# Reading a nanobody interface on FlgA, change by change

A phenylalanine, its aromatic ring offering a broad nonpolar face, is the landmark of the site studied here. It belongs to the C-terminal domain of a FlgA protein from Pseudomonadota, a family that helps assemble the flagellar P-ring. The binder is a nanobody (VHH) of 121 residues. All structures and binding effects below come from computation, and none is an experimental finding.

Target sequence: MRAPAVPVGAATVVTMPVAKGPPVIKRGDPVLIEAASDGFQISREGIAMGDAAVGARLLVKVGDTRTPVQAIAIADGRATLPGWGQ

Starting nanobody: QVQLVETGGGSVQAGDSLTLSCAASERLSDSNPMGWYRQVPGKEREPVAALSGILGYTNYADSVEGRFTISRDNAKNTMYLRMSSLKPEDTAVYYCAAYEFSGSGIHPKYWGQGTQVTVSS

Residues are numbered sequentially along each chain, without an antibody numbering scheme. The target's phenylalanine, F40, shares a strand with Q41, I42, S43, R44 and E45, and follows a loop bearing D38. In the starting model, the nanobody's CDR1 meets target R44, its CDR2 follows that strand, and its framework residues Y37 and P47 touch target D38. CDR3 reaches target S37 and a nonpolar patch formed by I33, V62, V69 and L81.

Each candidate is made from the best design so far, called the reference, and compared with it. All changes are in the nanobody.

## 1. N32V

With N32V in CDR1, the candidate ranks better and becomes the reference. The asparagine only grazes target R44, and so does the valine, so direct contacts do not explain the gain. One possibility is that the branched side chain steadies the loop between S31 and P33, both of which engage that arginine.

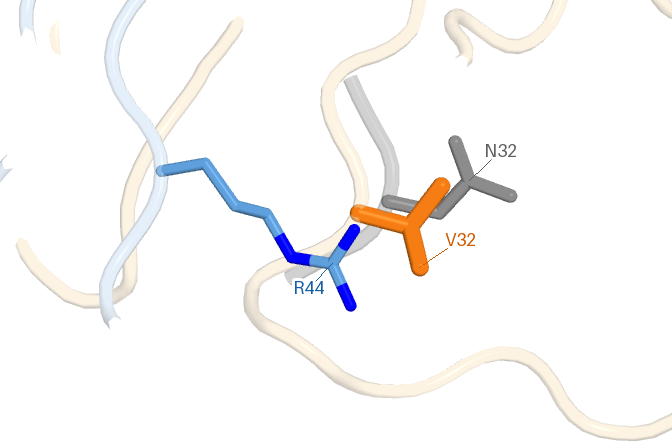
N32V near target R44, with the old side chain in gray, the new one in orange and the target in blue. Throughout, dashed lines are the polar contacts of just the one model drawn; the text counts only contacts that most of the models share.

## 2. A50I and G53H

A50I and G53H, both in CDR2, are together predicted to be strongly deleterious, and the reference stands. Beforehand, A50 rests against target F40, while G53 makes a backbone-to-backbone hydrogen bond with target S43. The candidate cannot be placed reliably on the target. Isoleucine may crowd the ring, or histidine may disturb a backbone shape that suits glycine; the pair does not tell us which.

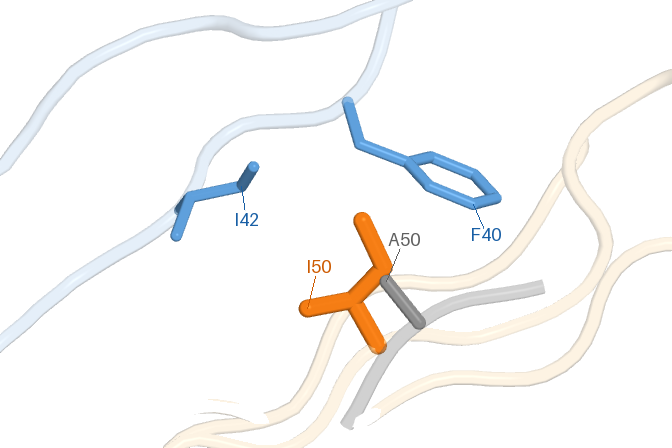
A50I with target F40 and I42.

## 3. S52Y and F101L

The candidate combining S52Y in CDR2 with F101L in CDR3 ranks far worse and is dropped. In the reference, S52 touches target I42 and S43 and hydrogen-bonds to the S43 backbone. F101 lies against target I33, R44, V69 and L81. No dependable pose emerges afterward. Tyrosine could be too long for a serine's place beside the strand, and leucine could fill the patch differently, but neither change is isolated here.

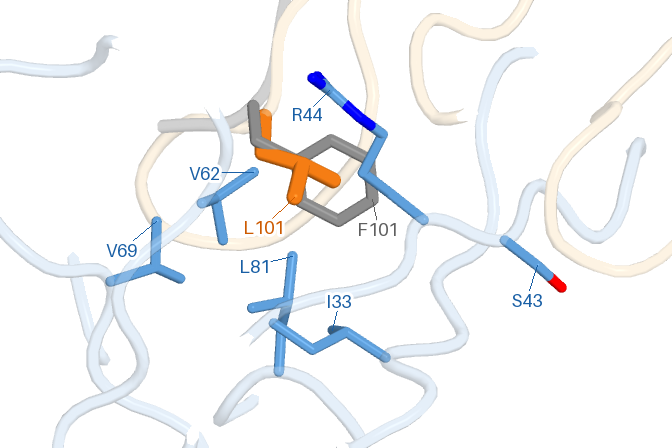
F101L laid onto the earlier design's pose, with target I33, S43, R44, V62, V69 and L81.

## 4. H107D

H107D, in CDR3, is expected to reduce affinity relative to this reference and is not kept. The histidine brushes target S37, whereas the aspartate hydrogen-bonds to it, and nanobody F101 gains contact with target V62. These contacts look favorable and do not account for the decline. An added hydrogen bond is not enough to judge a design by.

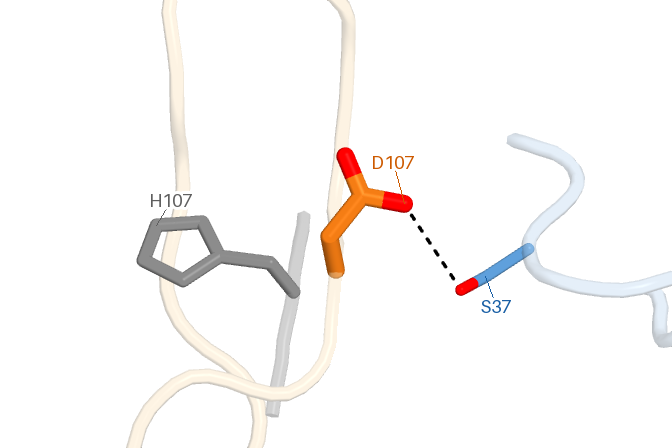
H107D beside target S37.

## 5. Y57R

The CDR2 change Y57R is predicted to be neutral, leaving the reference in place. The tyrosine leans on target L32; the arginine instead forms a salt bridge with target E34. Meanwhile, nanobody G53 loses its backbone hydrogen bond with target S43. The new charge pair may simply offset what is given up.

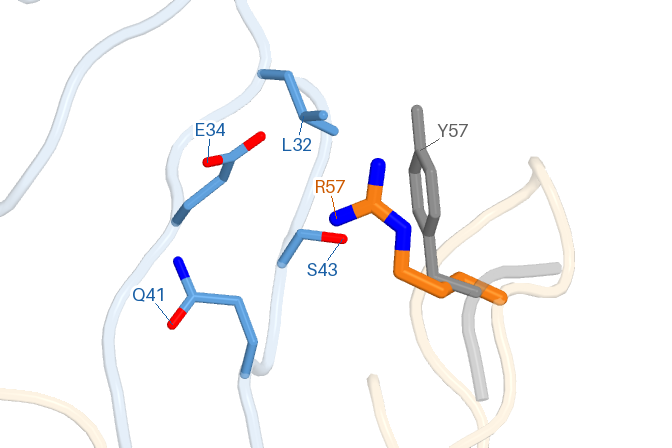
Y57R among target L32, E34, Q41 and S43.

## 6. L55Q and G105N

With L55Q in CDR2 and G105N in CDR3, the candidate ranks about level with the reference, which is retained. L55 skims target E45, and the glutamine finds no lasting partner. Position 105 stays in marginal contact with target L81 as either glycine or asparagine. Both side chains appear peripheral, which could explain why polar amides make little difference.

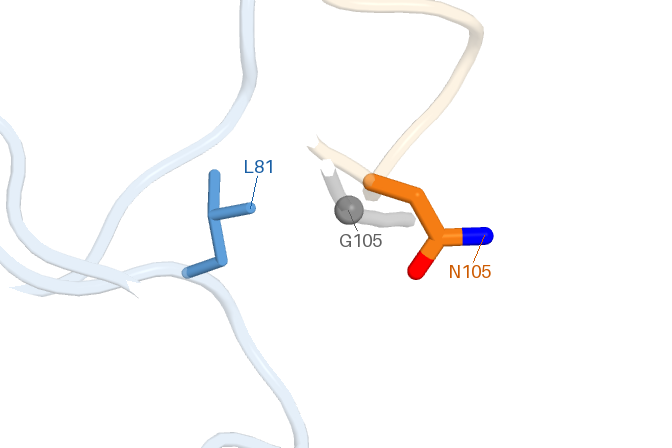
G105N near target L81.

## 7. Y99F

Y99F in CDR3 ranks worse, so the tyrosine stays. Both rings sit against target S37 and I42, and the contacts therefore offer no explanation. The only chemical difference is the hydroxyl, which may help through water or by supporting the nanobody's own loop.

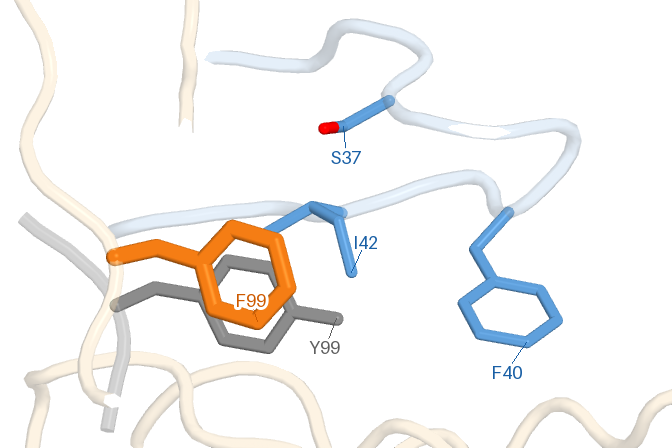
Y99F with target S37, F40 and I42.

## 8. S31K

A large loss of affinity is predicted for S31K in CDR1, and it is discarded. The serine hydrogen-bonds to target R44 through both its backbone and its side chain. With lysine, the model no longer settles on a trustworthy complex. A long, positive side chain beside an arginine plausibly brings repulsion as well as removing the hydroxyl.

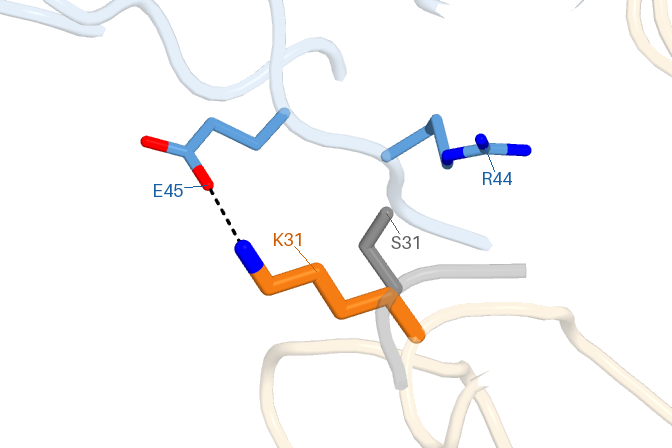
S31K near target R44 and E45.

## 9. S31Q

S31Q, at the same CDR1 position, ranks worse and is also set aside. Glutamine preserves the backbone hydrogen bond to target R44 but loses the serine's side-chain bond. It lies along target R44 and E45 and hydrogen-bonds to the latter. Elsewhere, nanobody I54 loses its backbone bond to E45, while F101 gains contact with target V62.

Taken with the lysine result, this suggests that the position prefers a short hydroxyl side chain. The uncharged glutamine may cost less because it avoids repelling the arginine.

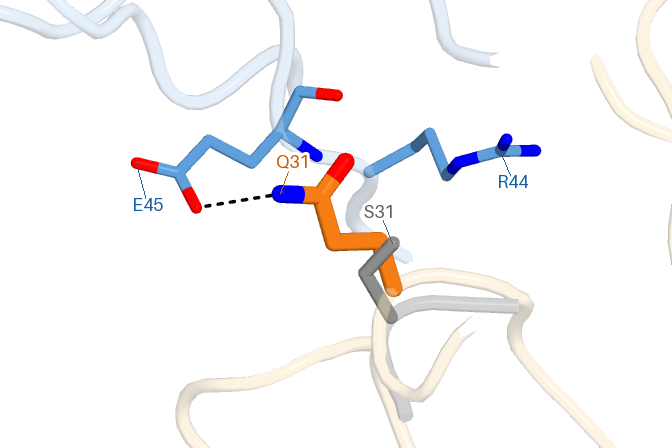
S31Q with target R44 and E45.

## 10. N59P and Y99N

Pairing N59P in CDR2 with Y99N in CDR3 is predicted to be severely deleterious, and neither is carried forward. In the reference, N59 touches target F40 and hydrogen-bonds to the backbone of target Q41, while Y99 covers target S37 and I42. The candidate's placement is too uncertain to read. Proline cannot reproduce the amide's bond, and asparagine lacks the ring's broad surface, so either change or both could be responsible.

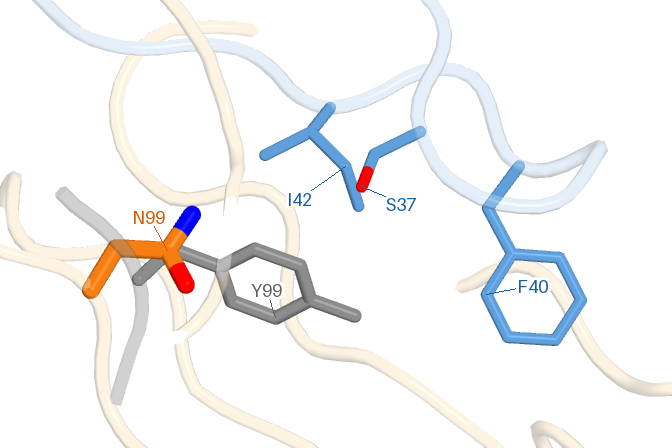
Y99N laid onto the earlier design's pose, with target S37, F40 and I42.

## 11. Y57R and F101L

Y57R in CDR2 and F101L in CDR3 together rank better, giving a new reference that also retains N32V. As before, R57 trades contact with target L32 for a salt bridge to target E34, and nanobody G53 loses its backbone bond with target S43. L101 keeps the phenylalanine's contacts with target I33, R44 and V69, though not L81. Nanobody I106 now reaches target S43.

Since Y57R alone is neutral, the comparison points to leucine, at least in the company of R57. Its smaller, flexible side chain may let CDR3 settle more comfortably. This also makes S52Y the likelier culprit in candidate 3.

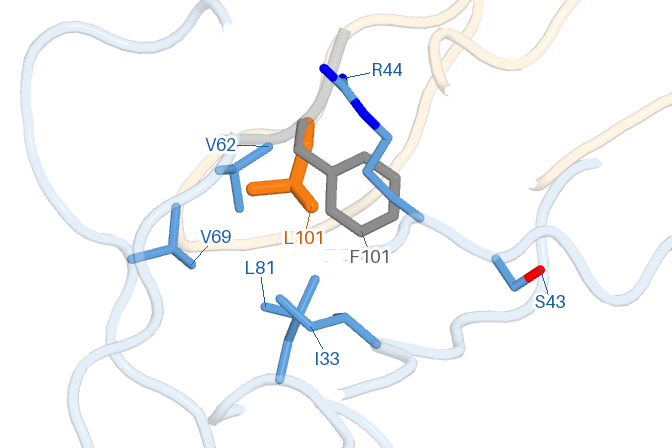
F101L among target I33, S43, R44, V62, V69 and L81.

## 12. R57E

Reversing a CDR2 charge with R57E is expected to leave affinity about unchanged, and the reference keeps its arginine. The salt bridge to target E34 disappears, and the glutamate only brushes target S43. Nanobody G53 gains a backbone hydrogen bond to S43, while I54 gains contact with target L32 and loses its backbone bond to target E45. Tyrosine, arginine and glutamate all appear tolerated here, suggesting that the salt bridge brings little net benefit.

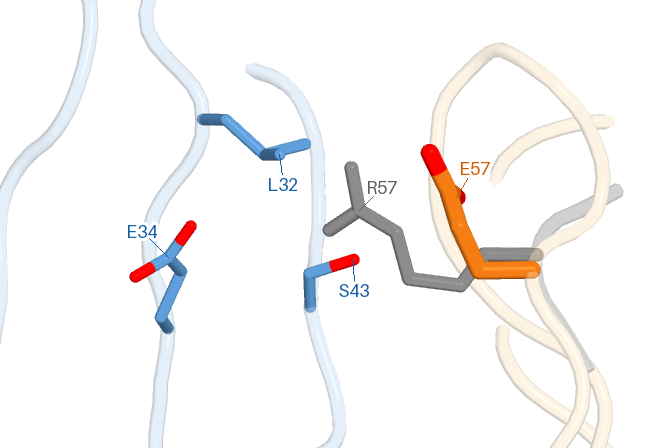
R57E with target L32, E34 and S43.

## 13. G105P

The candidate carrying G105P in CDR3 ranks worse and is not adopted. Glycine lies at the fringe of target L81, whereas proline rests on target W84. Nanobody I106 gains contact with target S37 but loses S43, and L101 loses target V69. Asparagine is tolerated here in candidate 6, alongside L55Q, so the likely problem is proline's backbone constraint shifting the neighboring nonpolar residues.

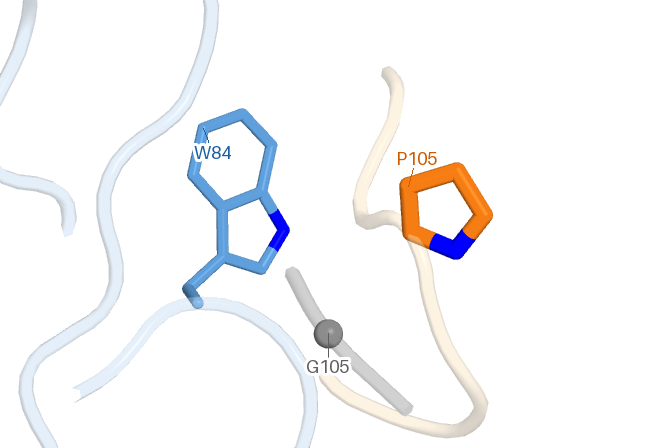
G105P with target W84, the old binder laid onto the new pose.

## 14. A50D

A50D in CDR2 is expected to reduce affinity sharply, so alanine remains. Its methyl group sits against target F40, and with aspartate no credible pose is found. Burying a carboxylate against an aromatic face would strip away water without supplying a polar partner. Together with candidate 2, this suggests a tight nonpolar space, although isoleucine is never tested alone.

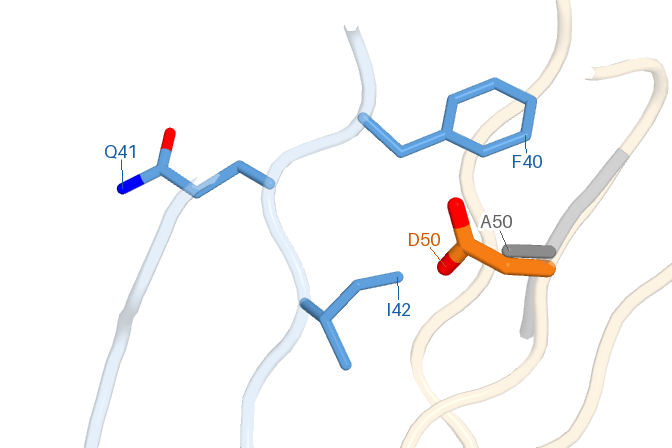
A50D with target F40, Q41 and I42.

## 15. H107D

On the present reference, the CDR3 change H107D is predicted to be beneficial, and the candidate becomes the new reference. Aspartate again turns a glancing contact with target S37 into a hydrogen bond. This time, nanobody I106 also gains contact with target I33.

The same change ranks worse in candidate 4, where Y57R and F101L are absent, so the hydrogen bond alone cannot explain both outcomes. Perhaps a loop bearing L101 can make that bond while seating I106 more favorably. A change's value can depend on the sequence around it.

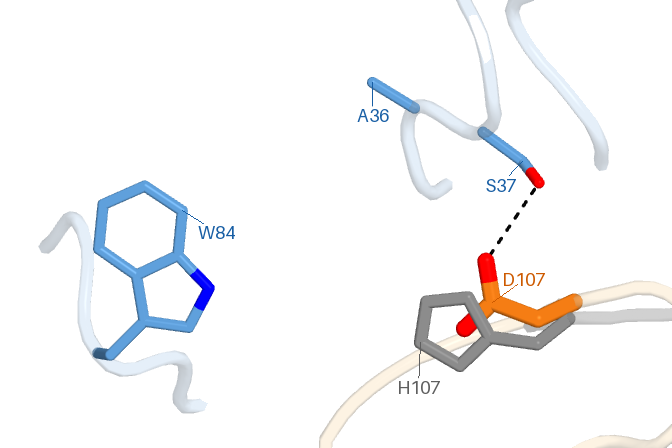
H107D with target A36, S37 and W84.

## 16. S52L and S104R

S52L in CDR2 and S104R in CDR3 yield a candidate that ranks far worse, and the reference holds. S52 touches target S43 and hydrogen-bonds to its backbone, while S104 only skirts target L81 and P82. The altered nanobody has no reliable placement. Leucine removes the hydroxyl and adds bulk beside the strand, echoing S52Y, but a contribution from the large, charged arginine cannot be excluded.

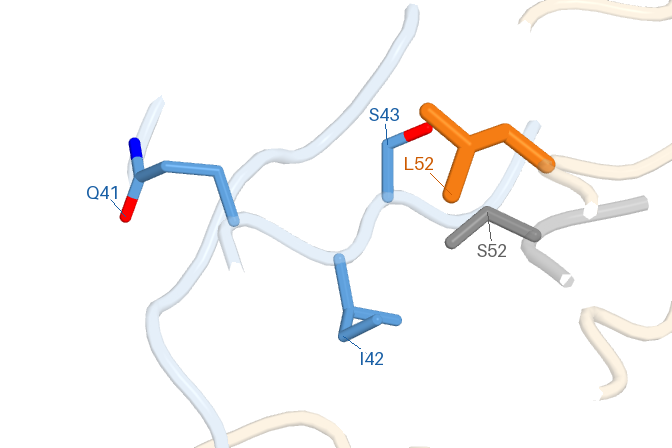
S52L beside target Q41, I42 and S43.

## What this target wants from a binder

The best design overall is candidate 15, carrying N32V, Y57R, F101L and H107D. It ranks far better than the start, and its predicted interface is moderately confident.

Final nanobody: QVQLVETGGGSVQAGDSLTLSCAASERLSDSVPMGWYRQVPGKEREPVAALSGILGRTNYADSVEGRFTISRDNAKNTMYLRMSSLKPEDTAVYYCAAYELSGSGIDPKYWGQGTQVTVSS

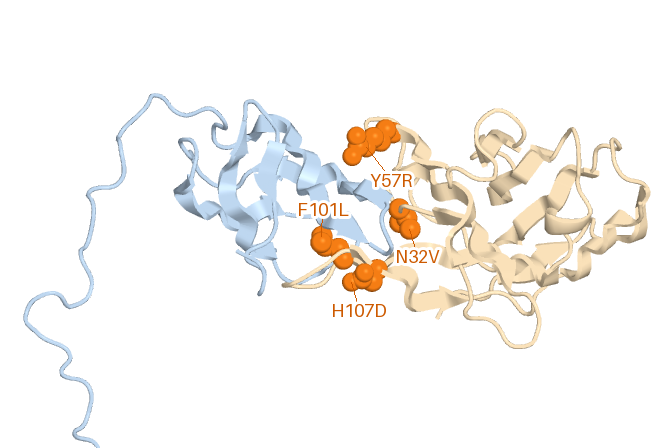
The final complex, with the target in pale blue, the binder in pale orange and the side chains that differ from the start as orange spheres.

Along the target strand from F40 to E45, the predictions favor compact side chains: nanobody A50 against F40, S52 bonding to the S43 backbone, and S31 bonding to R44. Nanobody N59 adds a bond to the Q41 backbone, and the backbones of I54 and L55 engage target E45. Nanobody P33 lies on target I42 and R44, while Y37 and P47 meet target D38, though these three are never varied. Valine is preferred to asparagine at nanobody position 32.

In CDR3, the predictions favor tyrosine at 99 over target I42 and leucine at 101 against target I33, V62, V69 and L81. Nanobody I106 spans target I33, A35, I42 and S43, with a backbone bond to S37. Aspartate at 107 also bonds to target S37, but helps only in the design carrying R57 and L101. Nanobody position 57 appears permissive, and its salt bridge is not among the final contacts.

The predictions disfavor lysine or glutamine at nanobody position 31, aspartate at 50, phenylalanine at 99 and proline at 105. Added bulk at 50, 52 or 53 and proline at 59 also deserve caution, although that evidence comes only from paired changes.